# Mutating a minibinder against a Micromonospora WXG100 protein

The surface covered by the binder was largely helical, with a short loop at one edge, and mixed nonpolar side chains with charged ones. It belonged to a WXG100 family type VII secretion target from Micromonospora, of which the sequence here may be a single domain.

Target sequence: MARNPYTTAIINNLGIDAANLRNLAETHGFDSPIGQCADMIQSTIWEMQSAERAANDAVNKIREAAEQQAGNLTGTAGTYDASWLTTYAQRANEANQKITAGIERLTTFKRLLDVLLTNA

Starting design: MSDDDFDDDFEDFLEDFIKFLRIMGSYLGPKFDKRLSKAINEASANGYSPEEVYDAAYKAFDEALEELEQ

The two are predicted to dock like this:
Amino acid sequence: MARNPYTTAIINNLGIDAANLRNLAETHGFDSPIGQCADMIQSTIWEMQSAERAANDAVNKIREAAEQQAGNLTGTAGTYDASWLTTYAQRANEANQKITAGIERLTTFKRLLDVLLTNA
Amino acid sequence: MSDDDFDDDFEDFLEDFIKFLRIMGSYLGPKFDKRLSKAINEASANGYSPEEVYDAAYKAFDEALEELEQ
Repeated sequence: MARNPYTTAIINNLGIDAANLRNLAETHGFDSPIGQCADMIQSTIWEMQSAERAANDAVNKIREAAEQQAGNLTGTAGTYDASWLTTYAQRANEANQKITAGIERLTTFKRLLDVLLTNA
Repeated sequence: MSDDDFDDDFEDFLEDFIKFLRIMGSYLGPKFDKRLSKAINEASANGYSPEEVYDAAYKAFDEALEELEQ
């Protein structure tokens, strides 16, 4: 399905035309204020996409590990080690923090891009 | 501070963000540039972590942008 539906929704909500970012940099010059702002937006999107994939992977691993451990605990007197659940939970949280920071950055950079385009 | 891959990626981003701010300051005017530089320099002088330097720079940038939007 869509590879990064959450990041895509955020981009759409902010009115960012991701397909046009390269065109802006090429049109105004990569070293221009507009080009640099477009590059920052693009880099932030890539970071959010990577974080979204990492969050999804961590959640899937948590689900799989929890199912495996529940099966191990039924009908046996084995020991239970939840340290790997803690690891995956920490990875999910770190990815969430990157996404949250990305939203803040995109919001501010989009505002700046709009100012720069108006004053161009 | 942590030396894991996450922190290394953030420090690279911070370096790029500071370069971006210098370009914007040069374009938007010396008053704007001085506000951003002051925020970054004060955070660094107080021994803040890279994340705290970023937060200070970002806040100063956000406030300066608000002035430009009037």

The 70-residue minibinder met this surface with its first and third helices. All structures and outcomes were computed by comparing predicted complexes, and none was measured. Each step mutated the baseline, meaning the best design so far, and was judged against it.

## 1. Phe13→Tyr

Phe13, in the binder's first helix, rested against the target's Arg105. With tyrosine there, computed binding went up, and the mutation entered the baseline. The new ring lay against target Met40, Ser43, Thr44 and Glu47 and hydrogen-bonded to Thr44. Its hydroxyl probably suited this partly polar patch.

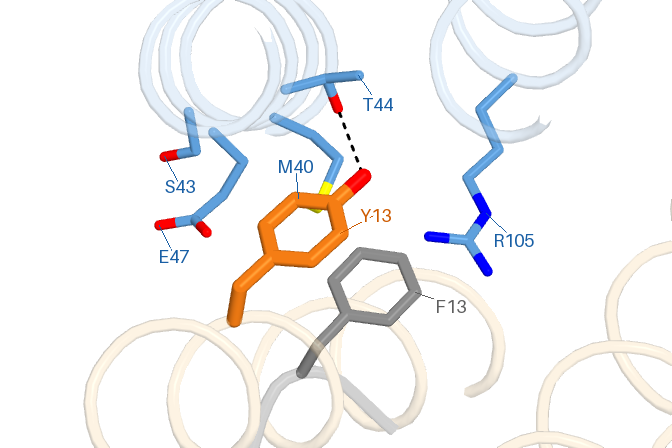
Phe13→Tyr, with the old side chain in gray, the new one in orange, and target Met40, Ser43, Thr44, Glu47 and Arg105 in blue. In every panel, a dashed line is a polar contact in that particular model; the text goes by what most predictions agree on, which may be fewer bonds.

## 2. Tyr27→Ile

Farther along that helix, Tyr27 touched the target's Pro33 and Leu116. Isoleucine sent computed binding down. It reached only Pro33, the binder shifted, and its Tyr13 lost the hydrogen bond and some packing. That distant disturbance may have mattered more than the local change.

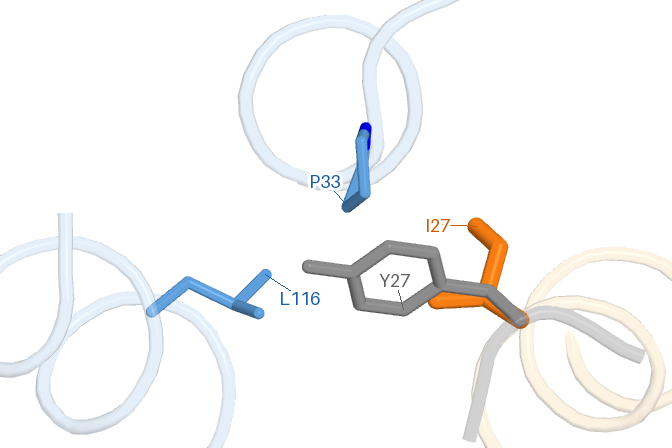
Tyr27→Ile beside target Pro33 and Leu116.

## 3. Tyr13→Leu

Leucine replaced the tyrosine that spanned target Met40, Ser43, Thr44 and Glu47. Computed binding went down, and the binder could not be placed reliably. Leucine has neither ring nor hydroxyl, so it probably could not cover the patch in the same way.

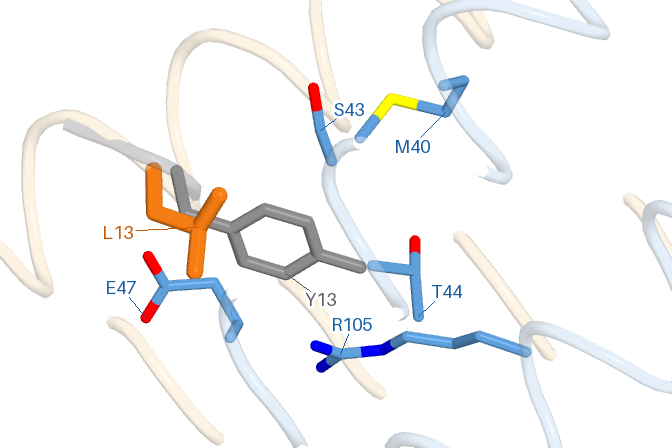
Tyr13→Leu laid onto the earlier pose, with target Met40, Ser43, Thr44, Glu47 and Arg105.

## 4. Tyr27→Arg

The ring lying on target Pro33 and Leu116 was next exchanged for arginine. Down went computed binding, leaving the binder's position uncertain. A charged group may have been a poor match for these nonpolar neighbors.

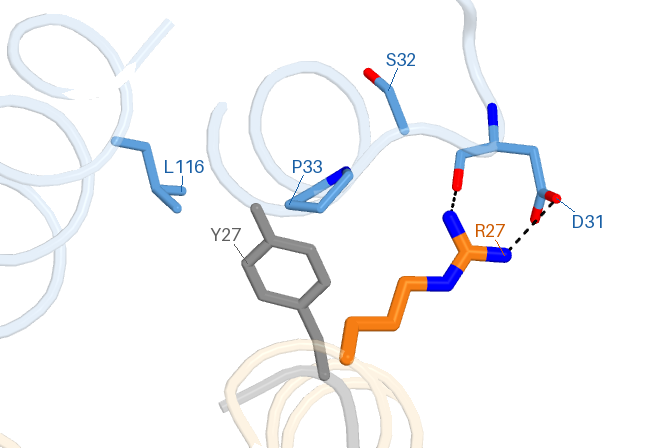
Tyr27→Arg near target Asp31, Ser32, Pro33 and Leu116.

## 5. Phe10→Trp and Phe61→Thr

Phe10 in the first helix contacted the target's Lys98, while Phe61 in the third sat on its Thr108 and Leu112. Together the mutations drove computed binding sharply down, and no dependable pose emerged. Added bulk at 10 or lost nonpolar surface at 61 could have been responsible, but neither was tested alone.

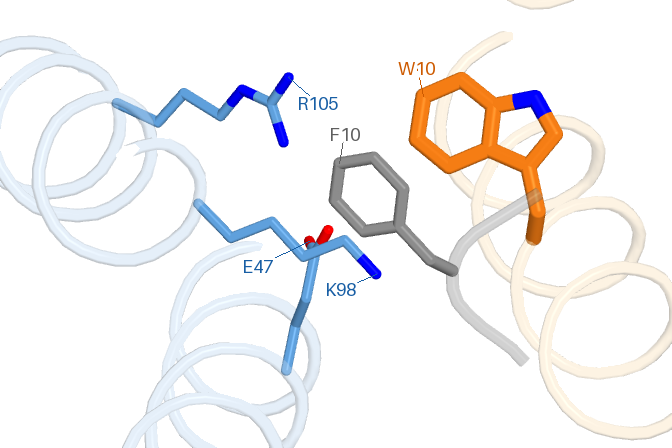
Phe10→Trp with target Glu47, Lys98 and Arg105.

## 6. Asp9→Tyr

Asp9, early in the first helix, only grazed the target's Glu47. Computed binding went down with tyrosine, and the predicted arrangement was unreliable. So slight an original contact did not explain the loss.

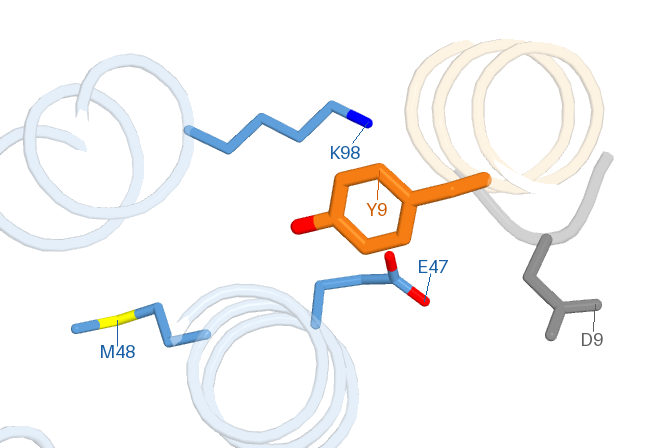
Asp9→Tyr laid onto the earlier pose, near target Glu47, Met48 and Lys98.

## 7. Leu21→Phe

Leu21 of the first helix leaned on the target's Phe109. The larger phenylalanine took computed binding down and left no trustworthy pose. There may have been too little room for a rigid ring.

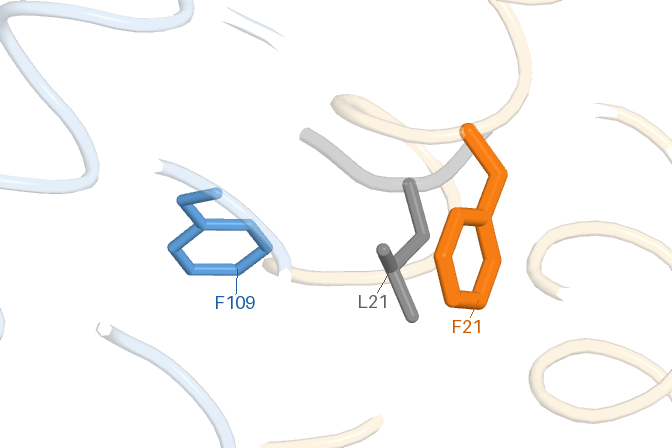
Leu21→Phe next to target Phe109.

## 8. Phe17→Glu

One turn earlier, Phe17 touched target Met40, Arg105 and Phe109. Glutamate left computed binding about level, so phenylalanine stayed. Glu17 kept the Phe109 contact and formed a salt bridge with Arg105, which may have offset the lost packing against Met40.

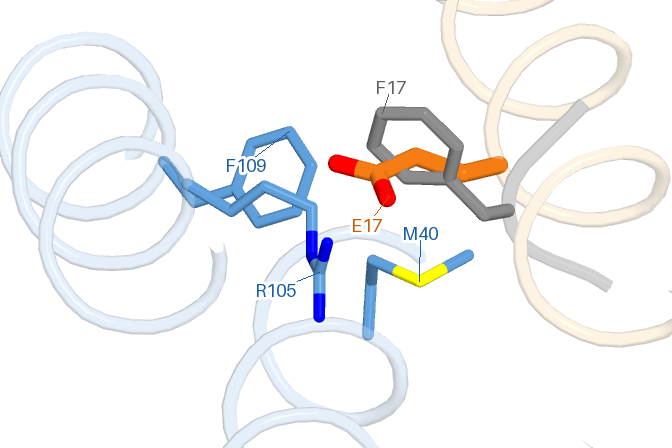
Phe17→Glu among target Met40, Arg105 and Phe109.

## 9. Asp16→Arg and Ile23→Val

These first-helix residues made only glancing contacts, Asp16 with the target's Met40 and Ile23 with its Gln36. Computed binding went up, and both mutations were carried forward.

Arg16 formed a salt bridge with target Asp39, and Val23 settled against Pro33 and Gln36. The binder's Lys19 also paired with target Asp31, though a few packing contacts elsewhere disappeared. Better charge matching and a closer fit were both plausible causes, and their shares could not be separated.

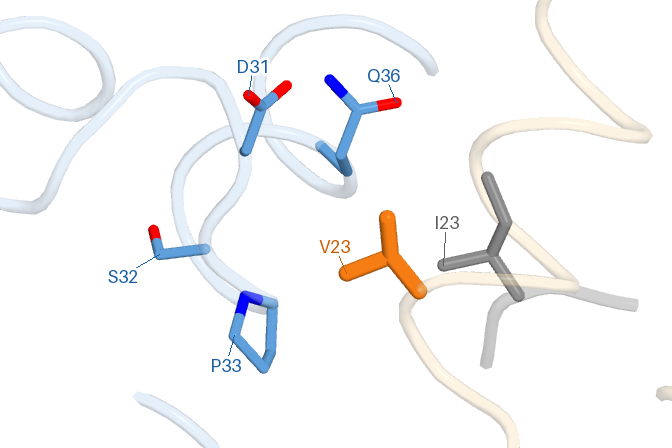
Ile23→Val beside target Asp31, Ser32, Pro33 and Gln36.

## 10. Tyr58→Asp

In the third helix, Tyr58 hydrogen-bonded to the target's Thr108. Computed binding hardly moved with aspartate, and the baseline kept tyrosine. Asp58 found no lasting partner, suggesting that the hydrogen bond had contributed little in this design.

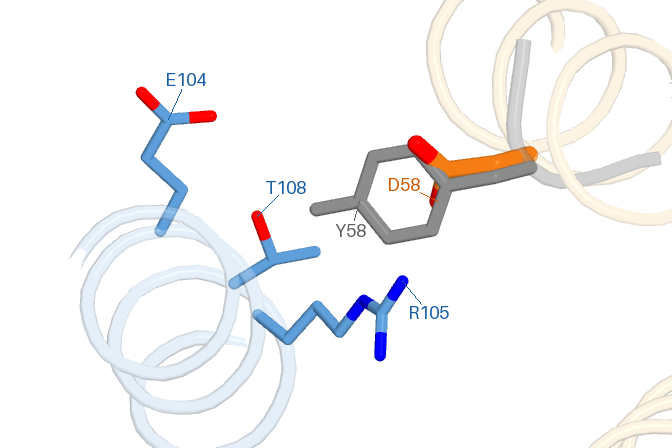
Tyr58→Asp with target Glu104, Arg105 and Thr108.

## 11. Asp62→Lys

A turn later, Asp62 just brushed target Thr108. Reversing its charge brought computed binding up, and Lys62 joined the baseline. It made a salt bridge with target Glu104, which the binder's Tyr58 now also touched and hydrogen-bonded. A long, positive side chain probably complemented that glutamate better than a short acid had.

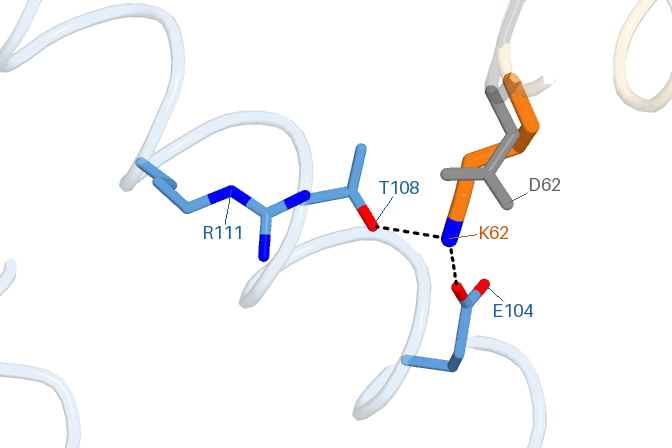
Asp62→Lys near target Glu104, Thr108 and Arg111.

## 12. Leu65→Ser

Leu65, also in the third helix, lightly touched the target's Thr108 and Leu112. With serine, computed binding went far down. Ser65 held no steady contact, but losing such faint interactions hardly accounted for the drop. Leucine may have supported the helix or the binder's own packing.

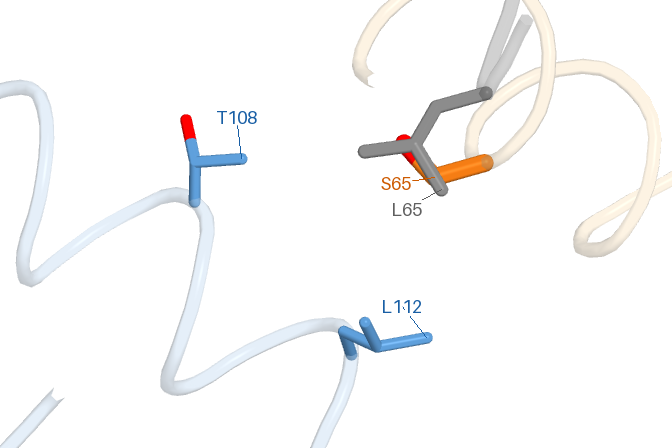
Leu65→Ser facing target Thr108 and Leu112.

## 13. Tyr54→Phe

Tyr54 in the third helix lay against the target's Arg105 and hydrogen-bonded to it. Removing the hydroxyl moved computed binding up, giving a new baseline. Phe54 kept the packing without the hydrogen bond, so the contacts offered no clear reason. Perhaps the hydroxyl had cost more to withdraw from water than its bond repaid.

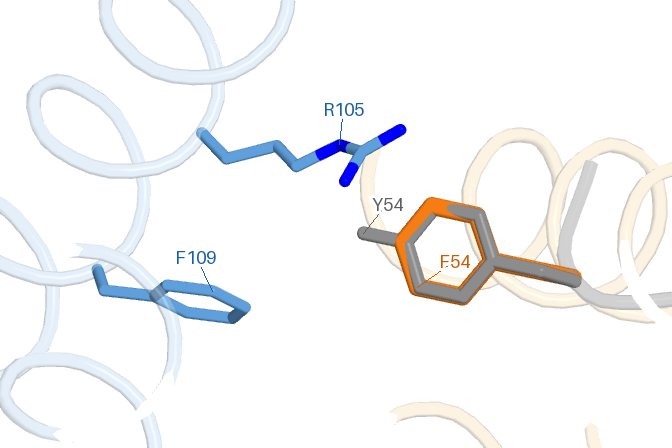
Tyr54→Phe with target Arg105 and Phe109.

## 14. Tyr27→Ile

This mutation was repeated on the current baseline, where Tyr27 rested on target Leu116. Computed binding was essentially unchanged, and tyrosine remained. Ile27 again touched Pro33, but the binder's Tyr13 kept its contacts. The mutations adopted since step 2 may have steadied the pose.

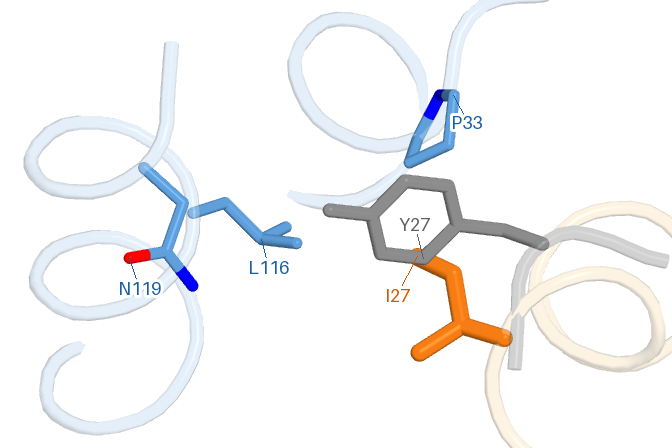
Tyr27→Ile near target Pro33, Leu116 and Asn119.

## 15. Phe20→Ala and Met24→Ile

In the first helix, Phe20 sat among target Gln36, Cys37, Met40, Phe109 and Leu112, while Met24 touched Pro33 and Leu116. The pair brought computed binding down.

Ala20 reached only Met40. Ile24 kept Pro33 and took over Cys37, Phe109 and Leu112, and the binder's Lys19 lost its salt bridge. Isoleucine may have only partly filled the space left by the ring, although neither mutation was tried separately.

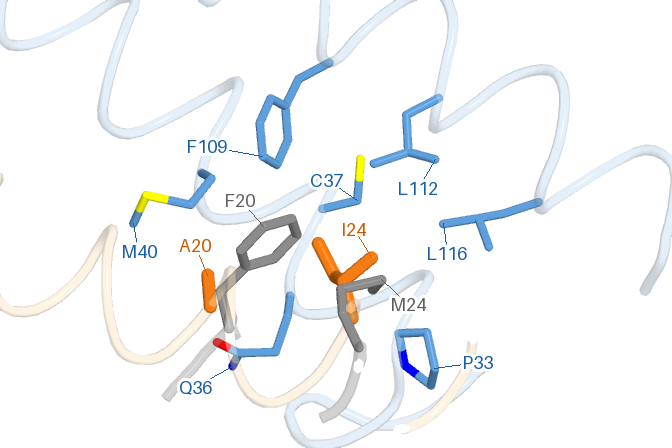
Phe20→Ala and Met24→Ile among target Pro33, Gln36, Cys37, Met40, Phe109, Leu112 and Leu116.

## 16. Glu69→Leu

Near the binder's C-terminus, Glu69 formed a salt bridge with the target's Arg111. Computed binding held steady with leucine, which was not adopted. Leu69 touched target Val115 while the binder's Glu66 took over the bridge, probably making the exchange an even one.

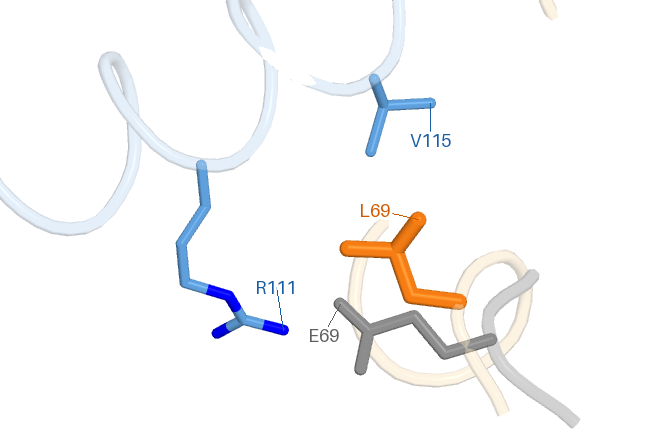
Glu69→Leu beside target Arg111 and Val115.

## 17. Asp8→Pro

Asp8, early in the first helix, had no consistent target contact. Proline made no appreciable difference to computed binding and was set aside. It touched target Trp46, Glu47 and Ser50, but its tendency to disturb helices may have canceled any benefit.

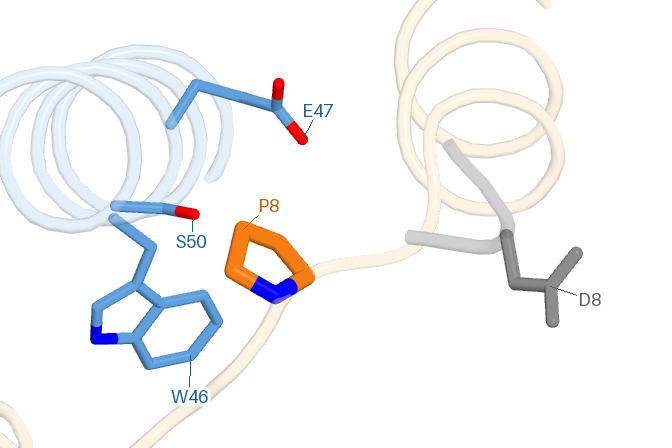
Asp8→Pro with the old binder laid onto the new pose, near target Trp46, Glu47 and Ser50.

## The resulting design

The best design was the baseline from step 13, carrying Phe13→Tyr, Asp16→Arg, Ile23→Val, Tyr54→Phe and Asp62→Lys. Its computed binding was far above that of the start, and its interface was predicted with confidence.

Final design: MSDDDFDDDFEDYLERFIKFLRVMGSYLGPKFDKRLSKAINEASANGYSPEEVFDAAYKAFKEALEELEQ

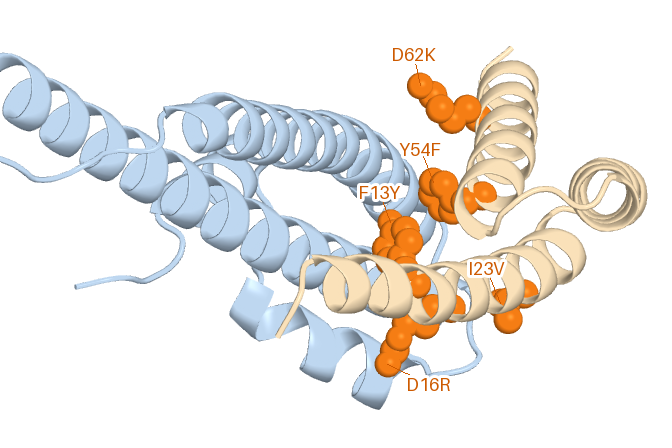
The final complex, with the target in pale blue, the binder in pale orange, and side chains that differ from the start as orange spheres.

## What this target wanted from a binder

The predictions favored a nonpolar center, with binder Phe17, Phe20 and Phe61 covering the target's Met40, Phe109 and Leu112, and Val23, Met24 and Tyr27 extending toward its Pro33 and Leu116. Position 13 did best with tyrosine, which could both pack and hydrogen-bond at target Thr44. Position 54 preferred phenylalanine to tyrosine against target Arg105.

Around that center, the favored designs set positive side chains against the target's acids: Lys62 at Glu104, Lys19 at Asp31, and Arg16, introduced together with Val23, at Asp39. Binder positions 8, 17, 58 and 69 each tolerated the one substitution tried.

The predictions argued against leucine at binder position 13, arginine at 27, rings at 9 or 21, and especially serine at 65, however lightly Leu65 touched the target. They also disfavored both double mutations that removed a central ring, Phe20 or Phe61.